# Reshaping a nanobody against an archaeal DUF35 protein

The target, a DUF35 domain-containing protein from Candidatus Thorarchaeota: MSDIQMKILASKCLTCSRAVVPPREICPYCGKRSERMRDIELIPEGEVVSYTLLHMPPEGFEPPLLMALVRLEHDAVVLCLLEEGLEEPAMEVGTKVRISIDDQERLRFSPL

The starting binder, a nanobody: QVQLQESGGGLVQAGGSLRLSCAASGISLSSLRPAWYRQTPGKQRERIAIIERQGDTLYVDSVKGRFTISRDDAKNTMYLQMNSLIPEDTAVYYCNLRYFRPYNMFSFWGRGTQVTVSS

Co-folded model of the target and the binder:
């Protein structure tokens, strides 16, 4: 029995079949309005599309800061930070990850 | 790690009452939108009660006047008081938390608790 209790809220456009996070009333890809947008919940797992290591991160973060764009179901994309306390992993495009939320309400990722 | 744990379900005779609890850990309830959902076999999960940002409570018509949603921020727990139960209330009940707009990017679900109302 899976204990996946956290889901990512999104809107799926019924015209172009892509999802956007957070939920929106207008599709950012094709411009269709809310009657064509369906609320859905996504499993918090995906794959890395791109990543970068910030050696001079914003105030409040320890350098270096590893950030990734992660593709989820229905081609939704979210920006995530490496989960705190993990050693920087060998990163490549396609790395499978799980998304979580930290104490500061930020999206985090960890390799599967 | 966020976890929601429901309790208080079970078998009850029509006309009876139950109080469901949902304890949260790994996240503070005080900044989130509490909700209760229920699901009967073969049907989609239905939101039956919520607490809005300003504290107002909203209910679907089928439970209005009989069910009361509440929360205790000190115990990081939300509740559903169910009175005057009828067999149609038989369902699995789920607690749910999410952020208020515009930061509503996540939804957290409990594992569900069975409520069975016999006549």
């Amino acid at each position: 029995m899976s204990d996946i209790q956290m889901k990512i809220l999104a809107s799926k456009c019924l015209t172009c079949s892509r999802a956007v996070v957070p939920p929106r009333e207008i599709c950012p890809y094709c411009g269709k309005r809310s009657e064509r947008m369906r609320d859905i919940e996504l499993i918090p797992e995906g794959e890395v599309v791109s990543y970068t290591l910030l050696h001079m991160p914003p105030e409040g973060f320890e350098p270096p800061l590893l950030m990734a764009l992660v593709r989820l179901e229905h081609d939704a994309v979210v920006l995530c930070l490496l989960e705190e306390g993990l050693e920087e992993p060998a990163m490549e495009v396609g790395t499978k990850v799980r998304i979580s939320i930290d104490d500061q309400e930020r999206l985090r990722f960890s390799p599967l | 790690q966020v976890q929601l744990q429901e309790s208080g379900g079970g078998l009850v005779q029509a006309g009876g009452s139950l109080r469901l609890s949902c304890a949260a850990s790994g996240i503070s309830l005080s900044s989130l939108r509490p909700a209760w959902y229920r699901q009967t076999p073969g049907k989609q999960r239905e939101r039956i009660a919520i607490i809005e940002r300003q504290g107002d409570t909203l209910y679907v018509d089928s439970v209005k006047g009989r069910f009361t949603i509440s929360r205790d921020d000190a115990k990081n727990t939300m509740y559903l008081q169910m009175n005057s139960l009828i067999p149609e209330d038989t369902a699995v009940y789920y607690c749910n938390l999410r952020y208020f707009r515009p930061y509503n990017m996540f939804s957290f679900w409990g594992r569900g608790t069975q409520v069975t109302v016999s006549s």

The target site includes strand residues Met6 to Leu9, Glu41, Ile101 and Glu105 to Leu107, with loop residues such as Asp3, Gln5 and Val21 to Pro23 nearby. Numbering runs sequentially along each chain, without an antibody scheme.

Every structure and binding change here is computed, not measured. Each round is compared with the baseline, the best design so far.

## Round 1: Phe106 to Tyr, Phe108 to Asn

We put tyrosine in place of Phe106 and asparagine in place of Phe108, both in the binder's CDR3 loop. The starting binder has no reliably modelled position, so their original contacts are unknown. Does it hold the target any differently?

Prediction: Yes, its grip loosens. Both replacements add polarity, but the binder's placement stays too uncertain to show whether that matters.

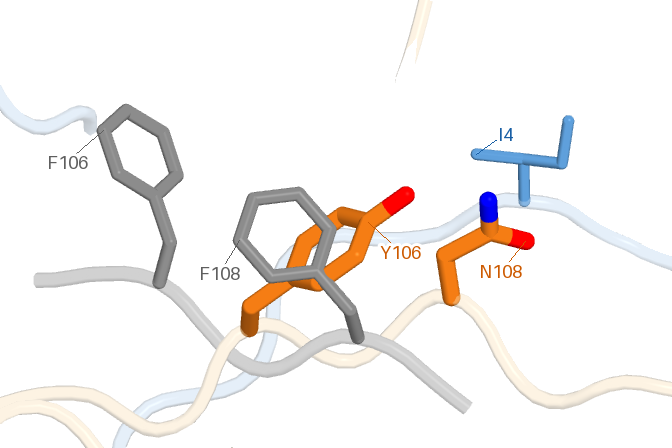
Tyr106 and Asn108 with target Ile4, the old binder overlaid on the new pose; old side chains are gray, new ones orange and target residues blue. Throughout, dashed lines are the polar contacts of just the one model drawn; the discussion ignores those that don't recur across predictions.

## Round 2: Arg98 to Phe, Tyr99 to Leu

Also in CDR3, does phenylalanine in place of Arg98, with leucine in place of Tyr99, hurt binding?

Prediction: Yes, it does. The pair trades a charge and a hydroxyl for hydrocarbon, with no trustworthy contacts to explain the loss.

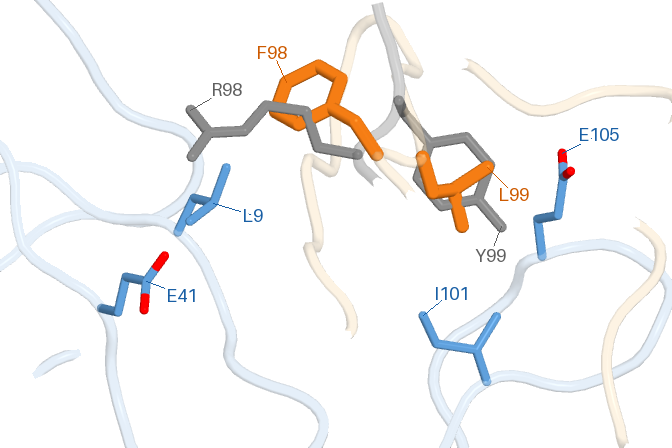
Phe98 and Leu99 with target Leu9, Glu41, Ile101 and Glu105.

## Round 3: Ser107 to Lys

With lysine in place of CDR3's Ser107, does the binder bind more tightly than the baseline?

Prediction: No, binding is weaker. A long, positive side chain seems unwelcome here, though the pose remains unresolved.

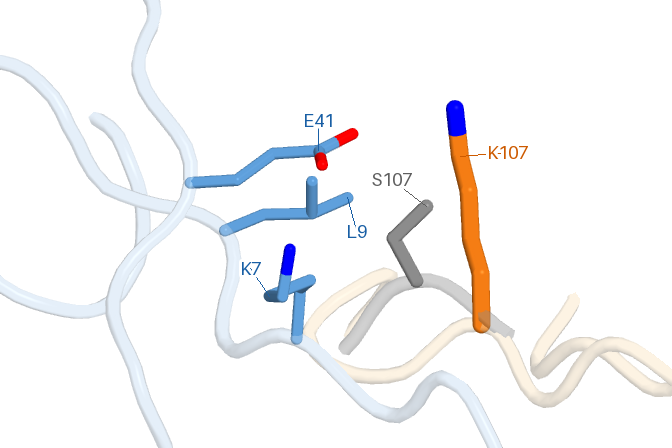
Lys107 with target Lys7, Leu9 and Glu41.

## Round 4: Tyr99 to Trp, Ser107 to Pro

If we put tryptophan in place of Tyr99 and proline in place of Ser107, does the hold change?

Prediction: Yes, it weakens. Tryptophan adds bulk and proline removes a backbone hydrogen-bond donor, but neither can be singled out.

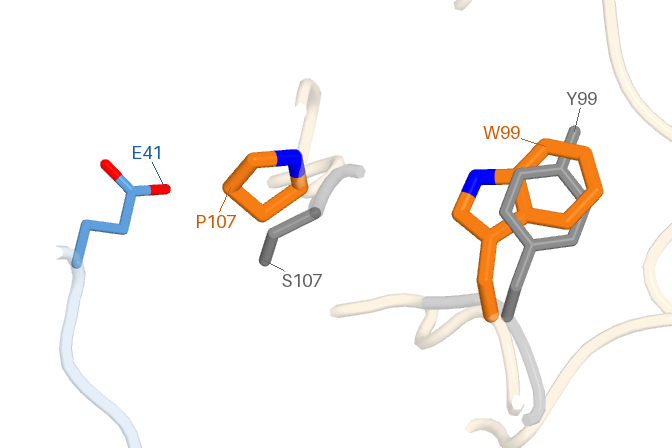
Trp99 and Pro107 with target Glu41, the old binder overlaid on the new pose.

## Round 5: Tyr99 to Phe, Phe108 to Tyr

Does phenylalanine in place of Tyr99, with tyrosine in place of Phe108, harm binding?

Prediction: Yes, binding suffers. This merely moves a hydroxyl between rings, and the uncertain structure offers no explanation.

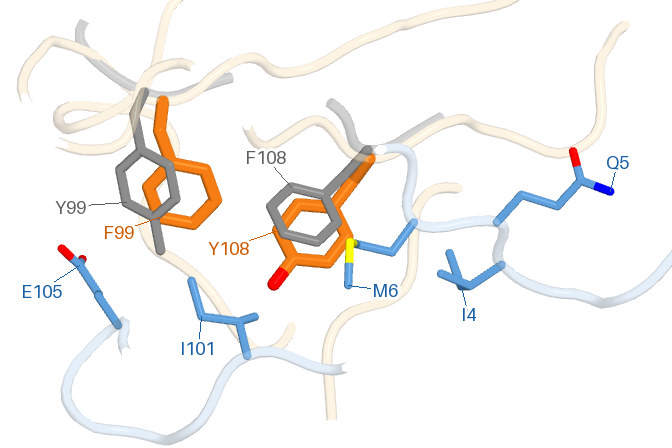
Phe99 and Tyr108 with target Ile4, Gln5, Met6, Ile101 and Glu105.

## Round 6: Phe106 to Met

Does methionine in place of Phe106 give tighter binding?

Prediction: No, it binds less tightly. A flexible hydrophobic chain leaves the binder without a dependable placement.

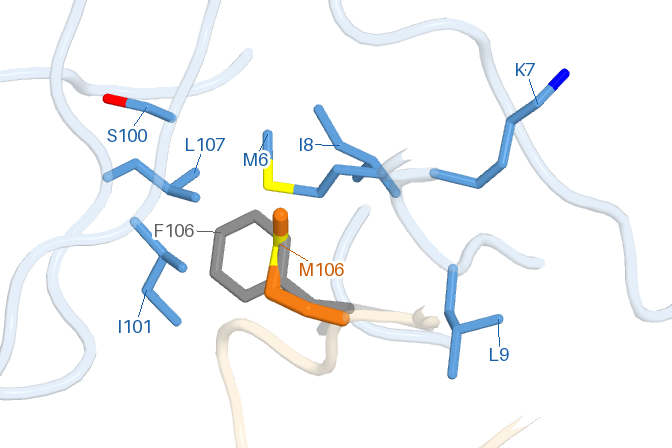
Met106 with target Met6, Ile8, Ile101 and Leu107.

## Round 7: Phe106 to Asn, Ser107 to Asn

With asparagine in place of both Phe106 and Ser107, does the binder grip differently?

Prediction: Yes, it loses hold. Giving up hydrophobic surface may be the cost, but the pose is again unclear.

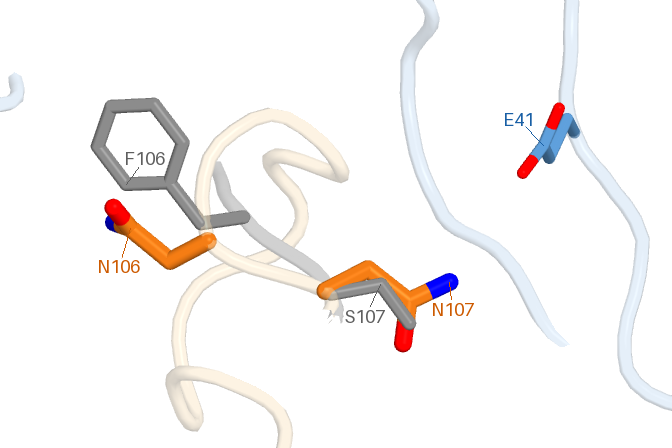
Asn106 and Asn107 with target Glu41, the old binder overlaid on the new pose.

## Round 8: Tyr99 to Glu, Phe108 to Asp

Does glutamate in place of Tyr99, with aspartate in place of Phe108, hurt binding?

Prediction: Yes, it hurts. Acids may be poor substitutes for rings at a site with glutamates of its own, although no reliable contacts confirm this.

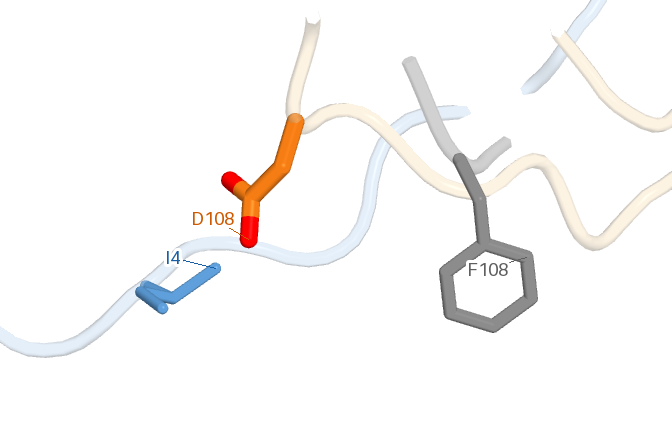
Asp108 with target Ile4, the old binder overlaid on the new pose.

## Round 9: Phe106 to Leu

Does leucine in place of Phe106 bind more tightly than the baseline?

Prediction: Yes, it does, and this becomes the baseline. The binder now has a credible pose, with Leu106 nestled against the target's Ile8, Ile101 and Leu107. Since phenylalanine and methionine are also hydrophobic, leucine's compact, branched shape probably makes the difference.

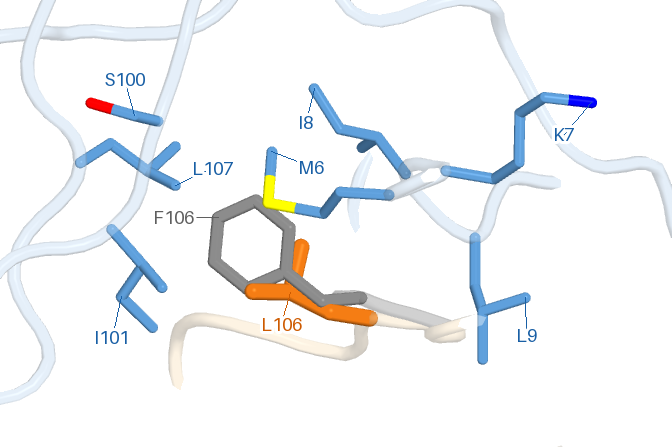
Leu106 with target Met6, Ile8, Ile101 and Leu107.

## Round 10: Tyr99 to Leu, Ser107 to Leu

We put leucine in place of both Tyr99 and Ser107. Tyr99 rests against target Ile101 and Glu105, hydrogen-bonding to the latter. Ser107 pairs backbones with target Lys7, touches Leu9 and hydrogen-bonds to Glu41. Does the hold change?

Prediction: Yes, it is far stronger, and both replacements carry forward. The binder's Leu99 lies against Glu105, while its Leu107 lies against Glu41 and keeps the Lys7 pairing.

Both side-chain hydrogen bonds disappear, as do the binder's Arg98 salt bridge to Glu41 and its Asn104 bond to the Glu105 backbone. Nonpolar packing may outweigh these losses, but the contacts don't explain so large a gain, and neither leucine can take sole credit.

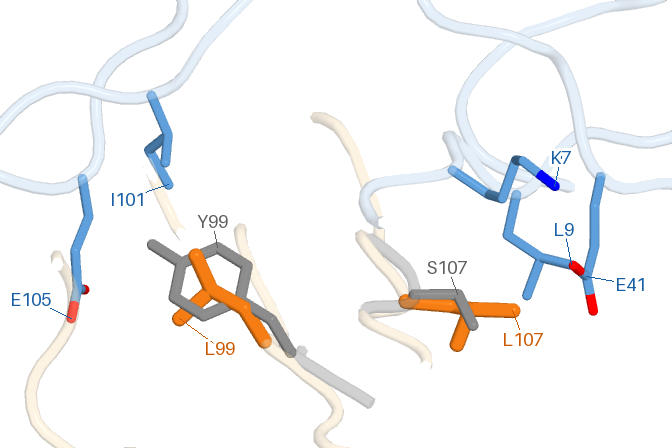
Leu99 and Leu107 with target Lys7, Leu9, Glu41, Ile101 and Glu105.

## Round 11: Met105 to Ser

The binder's Met105, in CDR3, pairs backbones with target Leu9 and leans against it. Does serine in place of Met105 hurt?

Prediction: Yes, binding weakens, so methionine stays. Ser105 keeps the Leu9 contacts and also meets Pro23. A small polar side chain probably covers this hydrophobic surface less well.

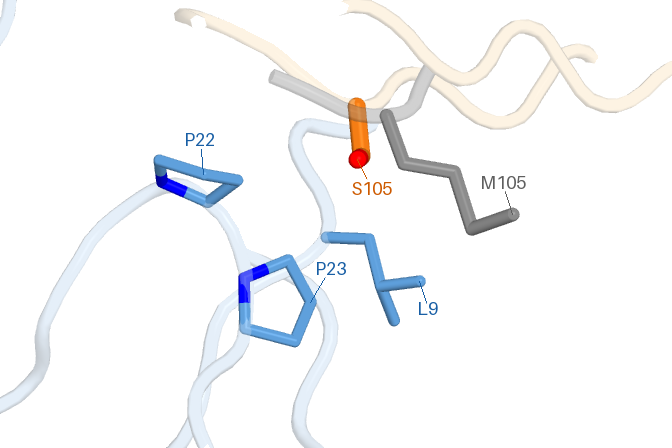
Ser105 with target Leu9, Pro22 and Pro23.

## Round 12: Asn104 to Tyr, Leu107 to Arg

We try tyrosine in place of Asn104 and arginine in place of Leu107. Asn104, in CDR3, only grazes target Val21, Pro22 and Leu107; the binder's Leu107 contacts Lys7 and Glu41. Is binding tighter?

Prediction: No, it is weaker. The pose shifts, bringing Tyr104 against target Met6 and Ile101. Arg107 forms a salt bridge with Glu41, but its backbone partner switches to Gln5 and its charge sits near Lys7. Repulsion or the shifted pairing may outweigh the bridge.

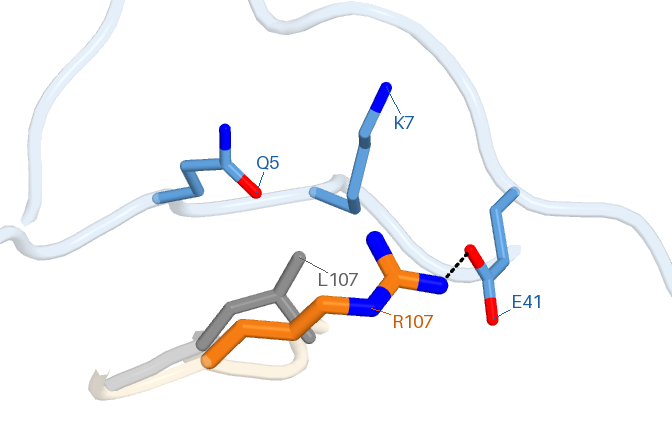
Arg107 with target Gln5, Lys7 and Glu41, the old binder overlaid on the new pose.

## Round 13: Asn104 to Tyr

If we put only tyrosine in place of the lightly engaged Asn104, does the hold change?

Prediction: Not really, and the baseline stands. In an altered pose, Tyr104 meets target Met6, Ile101 and Glu105 and hydrogen-bonds to Glu105, for no net gain. This points to arginine as the liability in round 12.

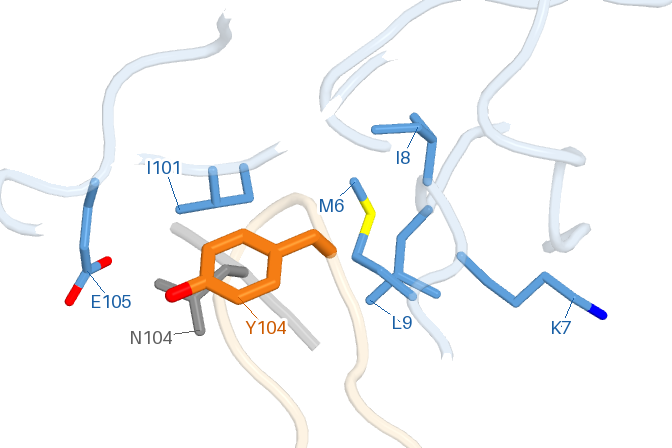
Tyr104 with target Met6, Ile101 and Glu105, the old binder overlaid on the new pose.

## Round 14: Tyr103 to Asp, Asn104 to Tyr

We combine aspartate in place of Tyr103 with tyrosine in place of Asn104. Both old CDR3 residues skim target Val21 and Pro22. Does this hurt binding?

Prediction: No, it helps, and the pair joins the baseline. Asp103 remains peripheral, while Tyr104 settles against target Ile101 and Leu107 and hydrogen-bonds to the Glu105 backbone. Tyrosine alone gave no gain, so the smaller neighbor may let the loop seat it better. Aspartate is not tested alone.

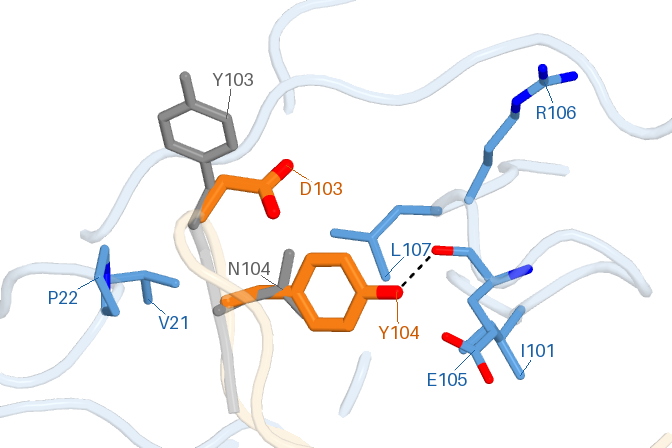
Asp103 and Tyr104 with target Val21, Pro22, Ile101, Glu105 and Leu107.

## Round 15: Arg101 to Gln, Tyr104 to Asn

We put glutamine in place of Arg101 and asparagine in place of Tyr104. Arg101, in CDR3, forms a salt bridge with target Glu105; Tyr104 contacts that residue's backbone, Ile101 and Leu107. Does the binder bind more tightly?

Prediction: No, binding is far weaker, and both replacements are dropped. The binder can no longer be placed reliably. Losing the bridge and the ring together is the likely cause, though their shares are unknown.

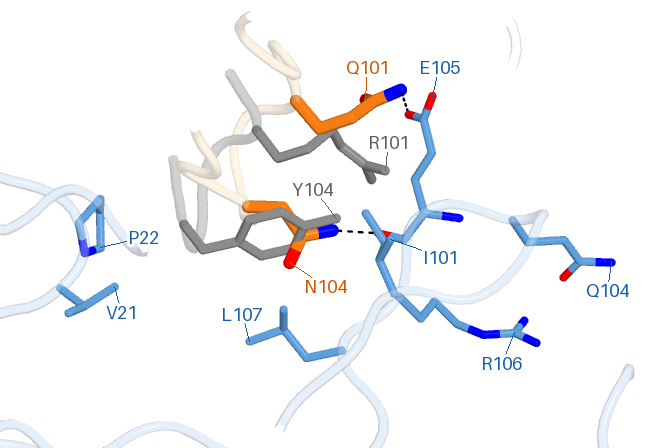
Gln101 and Asn104 with target Ile101, Glu105 and Leu107.

## Round 16: Ser31 to Asn

Ser31, in the binder's CDR1, hydrogen-bonds to target Glu105. With asparagine in place of Ser31, is the grip any different?

Prediction: Not really, so serine stays. Asn31 only brushes Glu105, suggesting that the hydrogen bond contributes little.

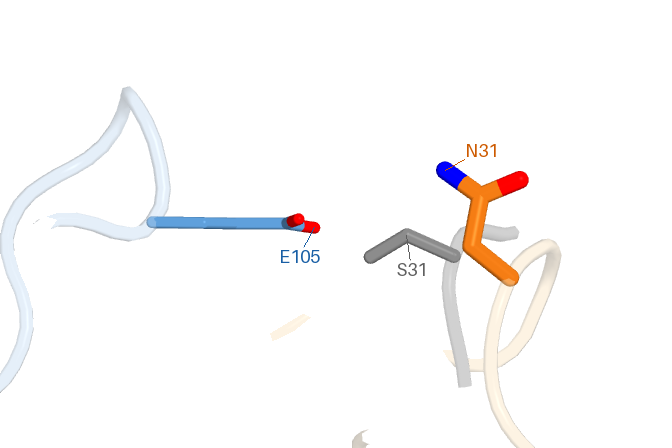
Asn31 with target Glu105.

## Round 17: Ile27 to Pro, Leu107 to Ile

We try proline in place of Ile27 and isoleucine in place of Leu107. Ile27, in CDR1, hardly reaches target Ile101, while the binder's Leu107 contacts Lys7 and Glu41. Does binding suffer?

Prediction: No, it is essentially unchanged, and the baseline stands. Pro27 meets target Asp102 and Asp103. Ile107 keeps the backbone pairing and lies against Lys7, Leu9 and Glu41, so either branched side chain seems acceptable.

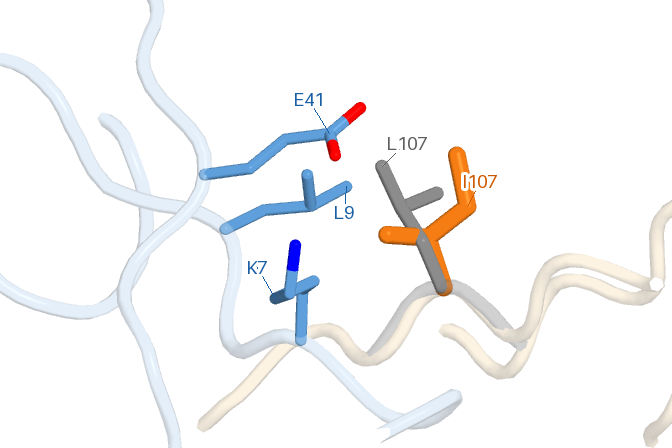
Ile107 with target Lys7, Leu9 and Glu41.

## What this target wants

The best design comes from round 14: QVQLQESGGGLVQAGGSLRLSCAASGISLSSLRPAWYRQTPGKQRERIAIIERQGDTLYVDSVKGRFTISRDDAKNTMYLQMNSLIPEDTAVYYCNLRLFRPDYMLLFWGRGTQVTVSS

It carries Leu99, Asp103, Tyr104, Leu106 and Leu107. Its predicted binding is far better than the starting binder's, with moderate confidence in the modelled interface.

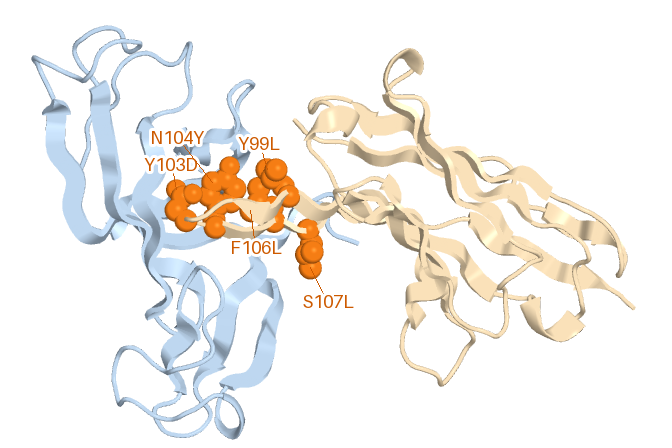
The final complex, with the target pale blue, the binder pale orange and changed side chains as orange spheres.

The predictions favor a binder that runs alongside the target's strand, pairing binder Met105, Leu107 and framework Trp109 with the backbones of target Leu9, Lys7 and Gln5. Hydrophobic side chains fill out this arrangement: leucine at 106 against target Met6, Ile8, Ile101 and Leu107, phenylalanine at 108 against Met6 and Ile101, and methionine at 105 over Leu9 and Pro23.

They also favor leucine at binder position 99 together with a branched hydrophobic residue at 107, and tyrosine at 104 together with aspartate at 103. The binder's Arg101 and framework Arg111 supply salt bridges to target Glu105 and Asp3, though neither is tested alone.

The choices to avoid, by these predictions, are a positive charge at binder position 107, serine at 105, phenylalanine or methionine at 106, and giving up Arg101 and Tyr104 together.